# Mutating a nanobody against ATP synthase subunit delta

The target was the delta subunit of ATP synthase from Acidobacteriota, or possibly one domain of it. The site was a mostly helical surface where hydrophobic side chains lay among charged ones.

Target sequence: MAPGGNPAGRFKTEEYRIMSMAIASRYAQALADALGPKGDFGQMQKELEDFAGIWRESDDLRQVLVSPTIPVEQKRSVLDIVIQKLGLSLMAGNFLRVLLVNYRMPLLKEVMGAFHKAANDRLGIVEVQVSCAQDLMPEEKEALRKKFAELTGRIVEMKFRREEKLLGGIQARVGSTIYDGSAQGYLDRLRGQLMST

Starting nanobody: QVQLAETGGGLVQPGGARTLSCAASESITNFFSMGWYRQAPGKPRELVAEIIPYLKTKYGDSLKGRFTISRDNAANTVNLQMNNLAPEDTALYYCNALDIRRGRSEDYWGQGTQVTVSS

Here is the predicted structure of the unmutated complex.
């Protein structure tokens, strides 16, 4: 089966996703550039998440800001009120206004995901995606974090996912590199290290 | 036309408590936010407390945790519990509702209820 379903509308699912991710990446990189090397990426992520929370929960806000029948000046007026009530910084508010006037508000989730990646790149944080057939104990998760921090020489952000199709193994992805260890030997070594401390 | 009606005001001794209630002519869930403001003589209207669903409630800086806002969907009211009242809390208290339906922001205000804390 082809990956993903048809999300909606007249476009092919994969082409729409690729276009949306490319557009979102451009906005995210522009925001990261505007913040600069000493910008507070964490604070920006928090501010965007505050707005995204309302975006996800308020049907009225979504209908207003994406409606083709509402003039952009009215949409901007509503957005400005929401920005004020959330106490967003000037830069966060301006970024949301740019998304609004360019008709990109529906891509907010993708833009935030791309910004997270851009922020990690600028901060030297490496994302490690771990797929495992079984849920890991907190001690096992921390041991893996330490191992990947040692392996990469970088600060790591761990993401864990249960994947039952892994026949008892662990698979970790770091960028384009995949680490696929033998299930029994790797787990035994990991457990031995945890027990020896 | 949305109508807001405040109740619960009156004269209070210092250190006392009051609960203000705001009833709306339509469901309070229709509004983007609801809140309480106050205006003392000769001063601008200031925020006391505001509820936006799904977010932490917001309070004015000078209230020192003495006030609590809540929504009662069953009674269709927004309530302000005020504790440890002092003379500086004397003001006309207004209920506010913000409606963003129809592509514009519209504020609705009640007529206000007076709270007077004896000096």
């Amino acid at each position: 089966m082809a990956p993903g379903g048809n999300p909606a509308g007249r476009f092919k699912t994969e082409e729409y996703r690729i276009m949306s991710m490319a557009i979102a990446s451009r906005y995210a990189q522009a925001l990261a550039d505007a913040l600069g090397p000493k910008g507070d990426f964490g604070q920006m992520q928090k501010e965007l998440e505050d707005f995204a929370g309302i975006w996800r929960e308020s049907d009225d806000l979504r209908q207003v800001l994406v409606s083709p029948t509402i003039p952009v000046e009215q949409k901007r007026s509503v957005l400005d009120i929401v920005i004020q009530k959330l106490g967003l910084s000037l830069m966060a508010g301006n970024f949301l206004r740019v998304l609004l006037v360019n008709y990109r508000m529906p891509l907010l989730k993708e833009v935030m995901g791309a910004f997270h990646k851009a922020a990690n790149d600028r901060l030297g944080i490496v994302e490690v995606q771990v797929s495992c057939a079984q849920d890991l104990m907190p001690e096992e998760k921390e041991a893996l974090r330490k191992k990947f921090a040692e392996l990469t020489g970088r600060i790591v952000e761990m993401k864990f996912r249960r994947e039952e199709k892994l026949l008892g193994g662990i698979q970790a992805r770091v960028g384009s590199t995949i680490y696929d260890g033998s299930a029994q030997g790797y787990l035994d070594r990991l457990r031995g290290q945890l027990m020896s401390t | 036309q949305v109508q807001l009606a405040e109740t619960g005001g009156g004269l209070v001794q210092p250190g006392g408590a009051r609960t203000l209630s705001c009833a709306a002519s339509e469901s309070i869930t229709n509004f983007f936010s609801m809140g309480w403001y106050r205006q003392a003589p000769g001063k601008p209207r200031e925020l006391v407390a505001e509820i936006i669903p799904y977010l932490k409630t917001k309070y004015g800086d000078s209230l020192k945790g003495r006030f609590t806002i809540s929504r009662d969907n069953a009674a269709n009211t927004v309530n302000l519990q005020m504790n440890n009242l002092a003379p500086e809390d004397t003001a006309l208290y207004y209920c506010n509702a913000l409606d963003i339906r129809r592509g514009r922001s519209e504020d609705y205000w009640g007529q206000g209820t007076q709270v007077t804390v004896s000096s």

All structures and binding outcomes here were computed, and none was measured. Numbering is sequential along each chain, with no antibody scheme applied. Each step mutated the incumbent, the best design so far, and was judged against it.

## Step 1: N30R, F32Y and L55M

With N30R, F32Y and L55M, the binder was predicted to be much looser than the incumbent. In CDR1, N30 had grazed target D60, while F32 lay against target I54, V82 and K85. CDR2's L55 had met target I54 and L86. The variant could not be placed reliably. A hydroxyl may suit F32's greasy surroundings poorly, but that mutation was not isolated.

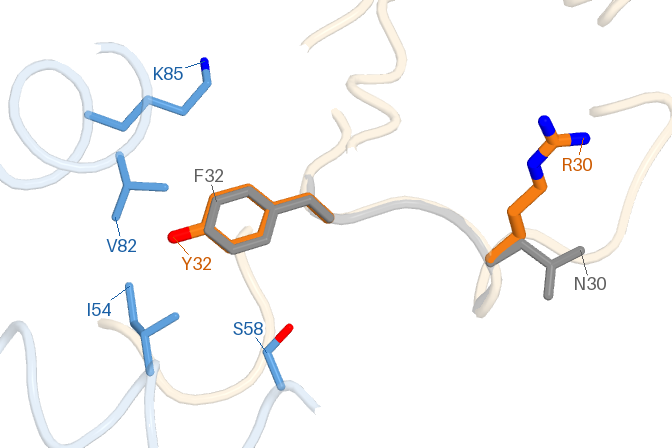
F32Y and N30R overlaid on the earlier pose, with old side chains gray, new ones orange, and target I54, S58, V82 and K85 blue. Only one of the repeated predictions is pictured each time, with dashes for its possible hydrogen bonds; only those that persist from model to model count as bonds in the text.

## Step 2: N30S

The binder with N30S was predicted to underperform the incumbent, and its pose was uncertain. Serine may be too short to reach target D60, although the asparagine's faint contact hardly explains the loss.

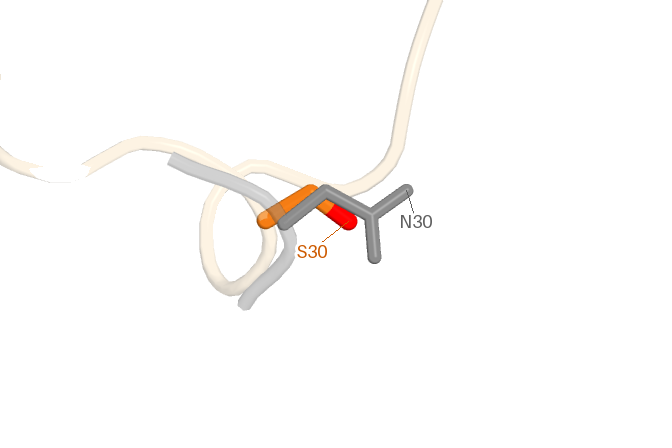
N30S, with no target residue near enough to be drawn.

## Step 3: E50I and Y54L

Predicted affinity after E50I and Y54L stood far below the incumbent's. In CDR2, E50 had formed a salt bridge with target K85, and Y54 had rested against target E57. No dependable pose emerged. Isoleucine cannot pair with a lysine's charge, a plausible cost, though losing the aromatic ring may also have mattered.

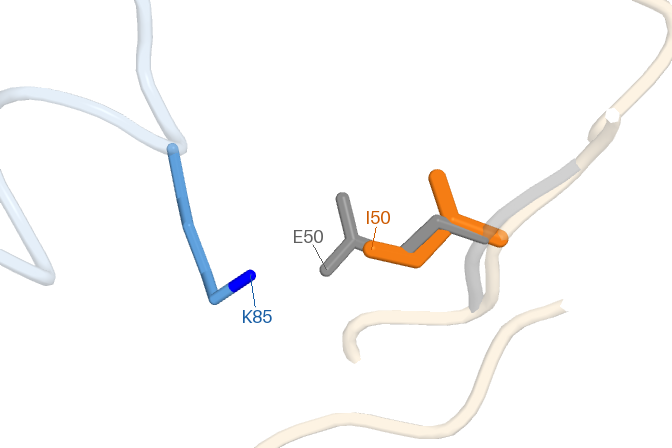
E50I overlaid on the earlier pose, with target K85.

## Step 4: N30R and S105I

N30R and S105I made a roughly equivalent binder in the prediction, so the incumbent stayed. R30 formed a salt bridge with target D60. In CDR3, S105 had met target I81, and the larger isoleucine also reached target S77 and V78. These additions brought no net gain, perhaps because exposed salt bridges compete with water.

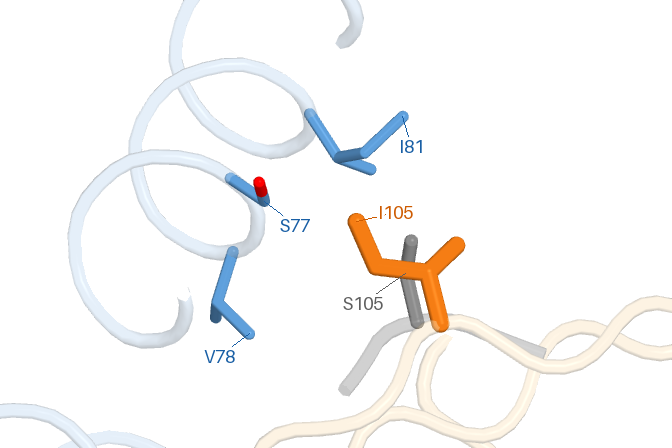
S105I with target S77, V78 and I81.

## Step 5: D99R, R104N and S105V

With the CDR3 mutations D99R, R104N and S105V, binding was expected to be looser. D99 had lacked a lasting target contact, R104 had brushed target V78, and S105 had adjoined target I81. The variant's placement was unclear, and these modest contacts did not reveal the cause.

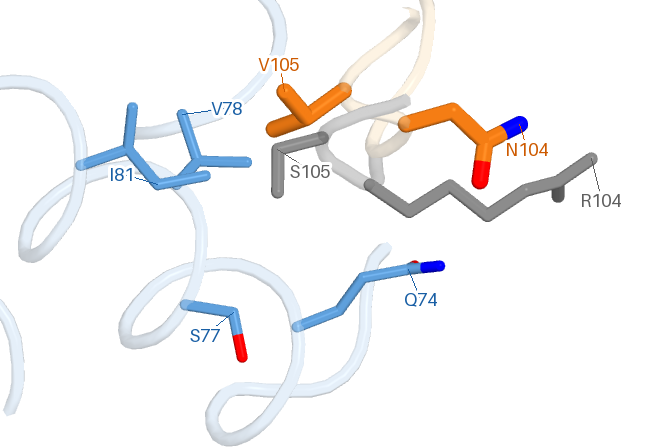
S105V and R104N with target Q74, S77, V78 and I81.

## Step 6: F32L, E50D and G103N

The binder with F32L, E50D and G103N fell far short of the incumbent's predicted binding and had no convincing pose. Leucine offered less surface to target I54 and V82, and aspartate shortened the reach toward target K85. Asparagine added bulk where CDR3's G103 had skimmed target V64, I70, Q74 and V78. Any of these could have hurt.

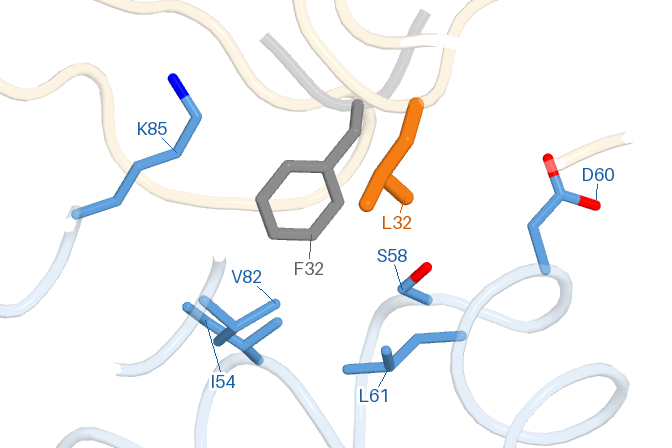
F32L with target I54, S58, D60, L61, V82 and K85.

## Step 7: G103D

Computed affinity after G103D alone stood far below the incumbent's, with no trustworthy pose. Glycine fits tight spaces and permits backbone angles that other residues resist. A side chain here may have crowded target V64 and I70 or distorted the binder's loop.

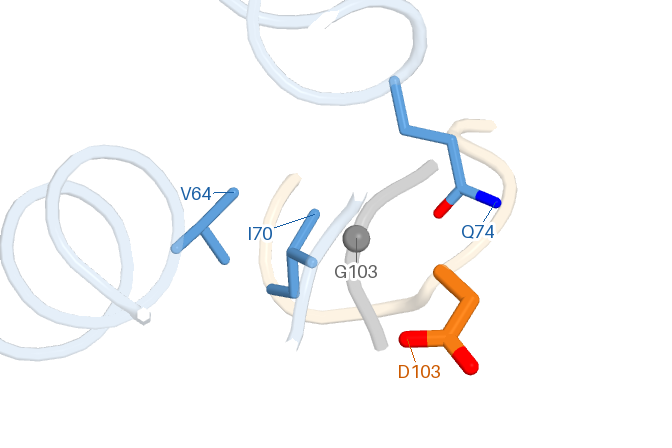
G103D with target V64, I70 and Q74.

## Step 8: L98F and R104G

L98F and R104G made a poorer binder in the prediction. In CDR3, L98 had leaned on target K85, and R104 had only a marginal contact with target V78. The pose was unresolved, leaving the added ring and the lost arginine inseparable. Like step 5, this step removed R104, which may have supported the loop.

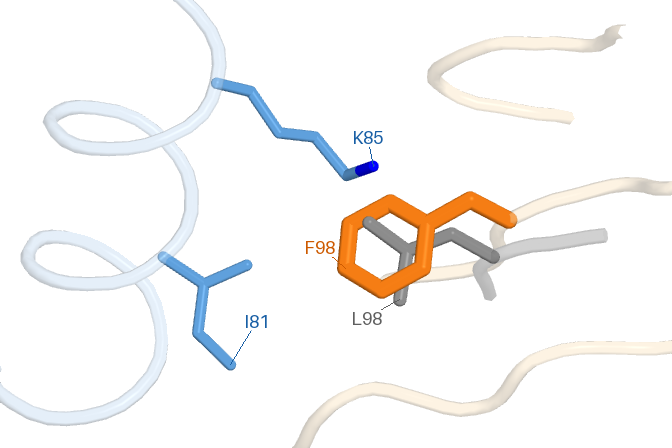
L98F with target I81 and K85.

## Step 9: I52V, Y54F and R101L

With I52V, Y54F and R101L, predicted binding was much looser and the pose doubtful. The mutations trimmed CDR2's I52 beside target K85, removed Y54's hydroxyl near target E57, and stripped the charge from CDR3's R101 beside target D60. Leaving those acidic residues with less polar neighbors may have contributed.

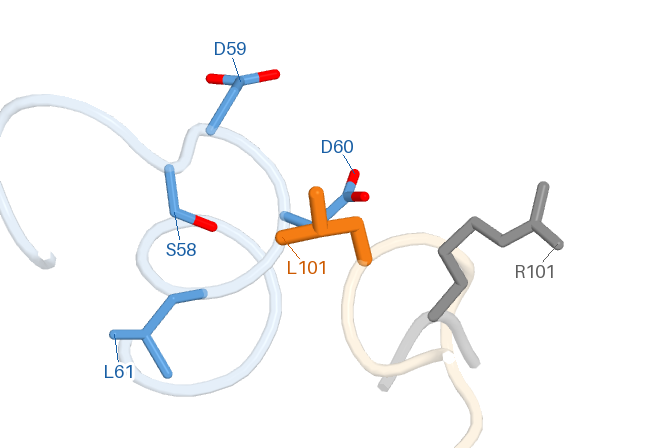
R101L overlaid on the earlier pose, with target S58, D59, D60 and L61.

## Step 10: L98V and I100L

The binder with L98V and I100L was expected to underperform the incumbent and could not be positioned with confidence. Valine shortened the side chain facing target K85. CDR3's I100 had nestled against target D60, L61 and V78, where leucine would branch differently. Both swaps kept hydrophobic character, suggesting that shape mattered too.

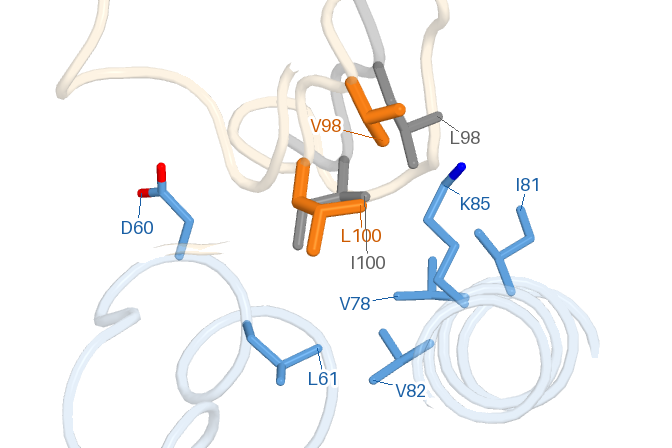
I100L and L98V with target D60, L61, V78, I81, V82 and K85.

## Step 11: N30S, Y54N and K58D

Predicted affinity after N30S, Y54N and K58D stood far below the incumbent's, and no clear pose emerged. N30S had already fared poorly alone. Y54N removed the ring beside target E57, while K58D reversed a CDR2 charge on the fringe of target Q84 and K85. Either may have deepened the loss.

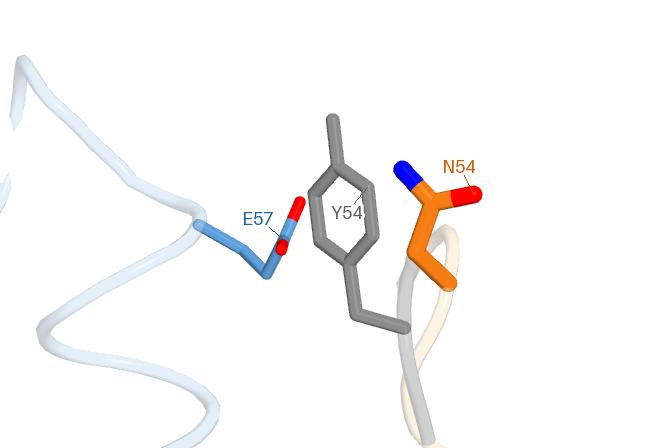
Y54N with target E57.

## Step 12: L98F, D99R and E106Y

L98F, D99R and E106Y made a better binder in the prediction, and this variant became the incumbent. F98 kept the contact with target K85 and added target I81, plausibly because a broad ring can span both hydrocarbon surfaces. CDR3 positions 99 and 106 had no persistent target contact before or after.

Elsewhere, binder S33 gained a hydrogen bond to target K85, and binder Y54 gained one to the backbone of target E57. Binder L55 reached target D50, while binder R101 left target D60. L98F and D99R had each appeared in a losing combination, so context evidently mattered and neither could take sole credit.

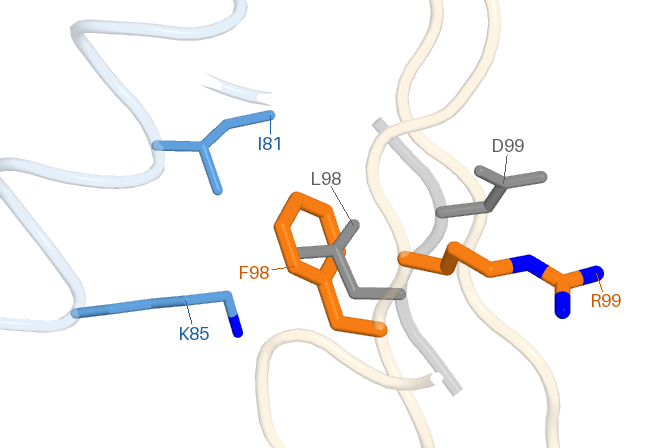
L98F and D99R with target I81 and K85.

## Step 13: Y54W, I100L and R104K

With Y54W, I100L and R104K, binding was predicted to be looser than the new incumbent's, and the pose was unreliable. Tryptophan may have fitted poorly where Y54 had met target I54 and E57. I100L reshaped a side chain lying against target D60, L61, V64 and V78, and R104K altered one that just reached target Q74. Their separate effects remained unknown.

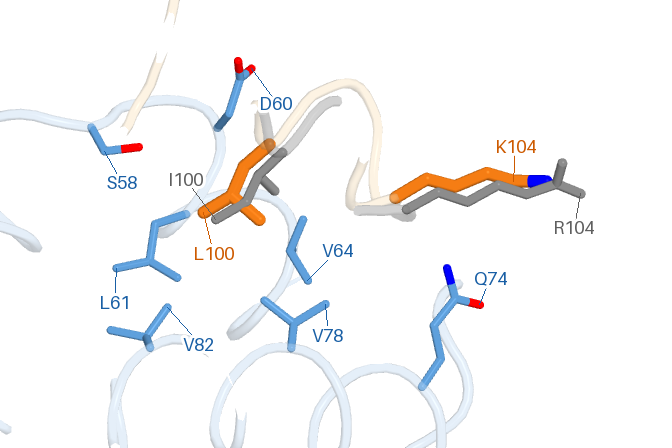
I100L and R104K with target S58, D60, L61, V64, Q74, V78 and V82.

## Step 14: G103S

The binder with G103S was predicted to underperform the incumbent by a wide margin, without a credible pose. G103's backbone had hydrogen-bonded to target Q74. Since small, neutral serine fared badly just as aspartate had, the likely need was glycine's compactness or backbone freedom.

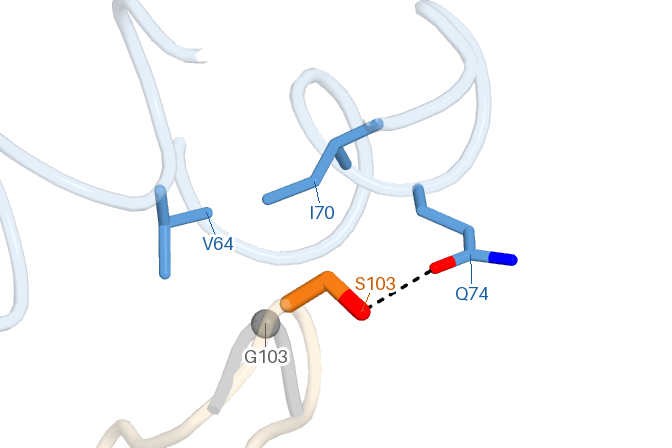
G103S with target V64, I70 and Q74.

## Step 15: E50R, Y54D and F98L

Computed affinity after E50R, Y54D and F98L stood far below the incumbent's, and the placement was uncertain. E50R replaced the salt-bridge partner of target K85 with a positive charge, and Y54D put a negative one beside target E57. F98L removed the ring spanning target I81 and K85. Repulsion and lost packing could both have contributed.

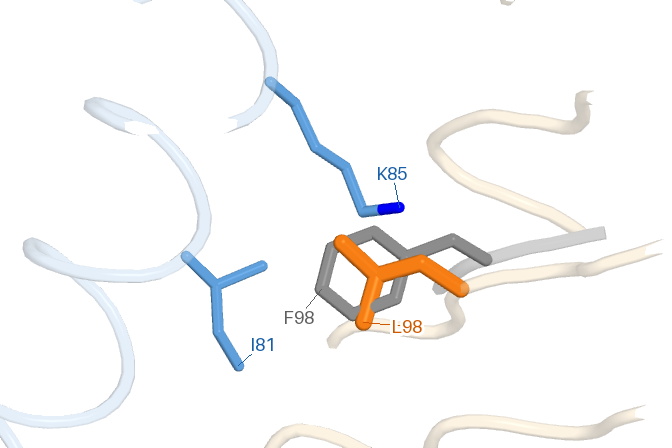
F98L with target I81 and K85.

## Step 16: P53L and S105V

P53L and S105V made a better binder in the prediction, and both were carried forward. CDR2's P53 had made no regular target contact, whereas leucine settled against target I54 and E57. Valine turned S105's by then slight contact with target I81 into firm packing. Added hydrophobic surface probably helped, though neither mutation was isolated and S105V had been in step 5's losing set.

Binder F32 also gained target S58 and L61, and binder I52 gained target L86. In exchange, binder Y54 lost its hydrogen bond to target E57, binder L55 left target D50, and binder I100 left target L61.

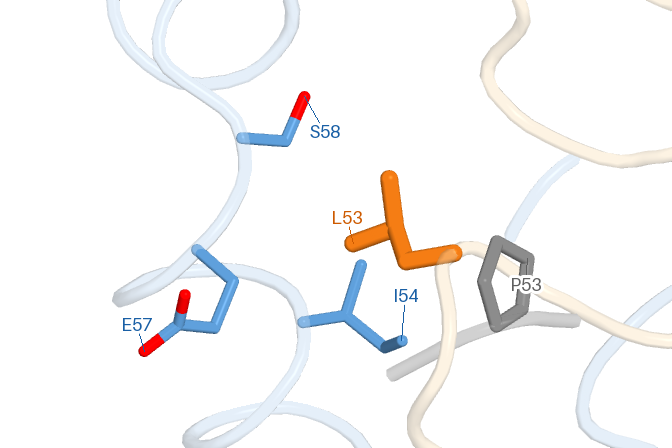
P53L with target I54, E57 and S58.

## Step 17: R102G

With R102G, the binder was predicted to be tighter, and it became the incumbent. CDR3's R102 had grazed target Q74, while the glycine only skimmed target V64 and I70. Such light contacts did not explain the gain, though a second glycine beside G103 may have let the loop settle more easily.

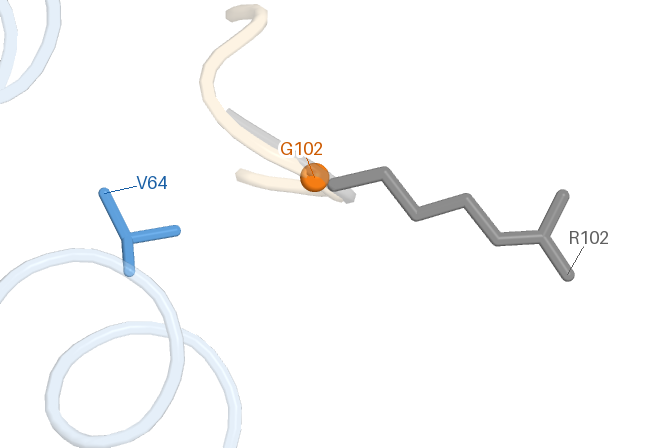
R102G with target V64.

## The resulting design

The best design carried P53L, L98F, D99R, R102G, S105V and E106Y. It was predicted to bind far better than the starting nanobody, with moderate confidence in the modelled interface.

Final sequence: QVQLAETGGGLVQPGGARTLSCAASESITNFFSMGWYRQAPGKPRELVAEIILYLKTKYGDSLKGRFTISRDNAANTVNLQMNNLAPEDTALYYCNAFRIRGGRVYDYWGQGTQVTVSS

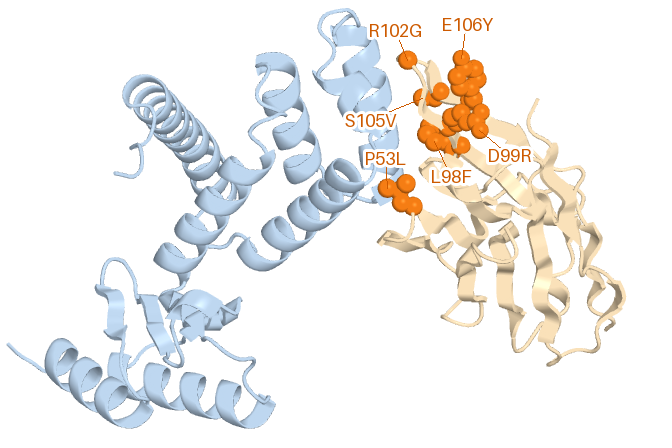
The whole final complex, with the target pale blue, the binder pale orange, and side chains that differ from the start as orange spheres.

## What the predictions favored at this site

The predictions favored surrounding target K85 with complementary groups: binder E50 for a salt bridge, S33 for a hydrogen bond, and F32, I52 and F98 for nonpolar packing. They also favored hydrophobic cover of the neighboring helical surface. Binder F32, I52, L53 and L55 gathered around target I54, binder F98 and V105 covered target I81, and binder I100 met target V64 and V78. At the rim, binder K56 paired with target D50, despite the nearby positive charge of target K46, and binder K58 hydrogen-bonded to the backbone of target Q84.

In CDR3, the predictions favored glycine at 103 and glycine over arginine at 102. The clearest things to avoid were a side chain at binder position 103 and, less severely, serine at 30. Every variant that replaced binder F32, E50, Y54, I100 or R104 also had weaker predicted binding, but those mutations always came with others, so the case for keeping each residue was less certain.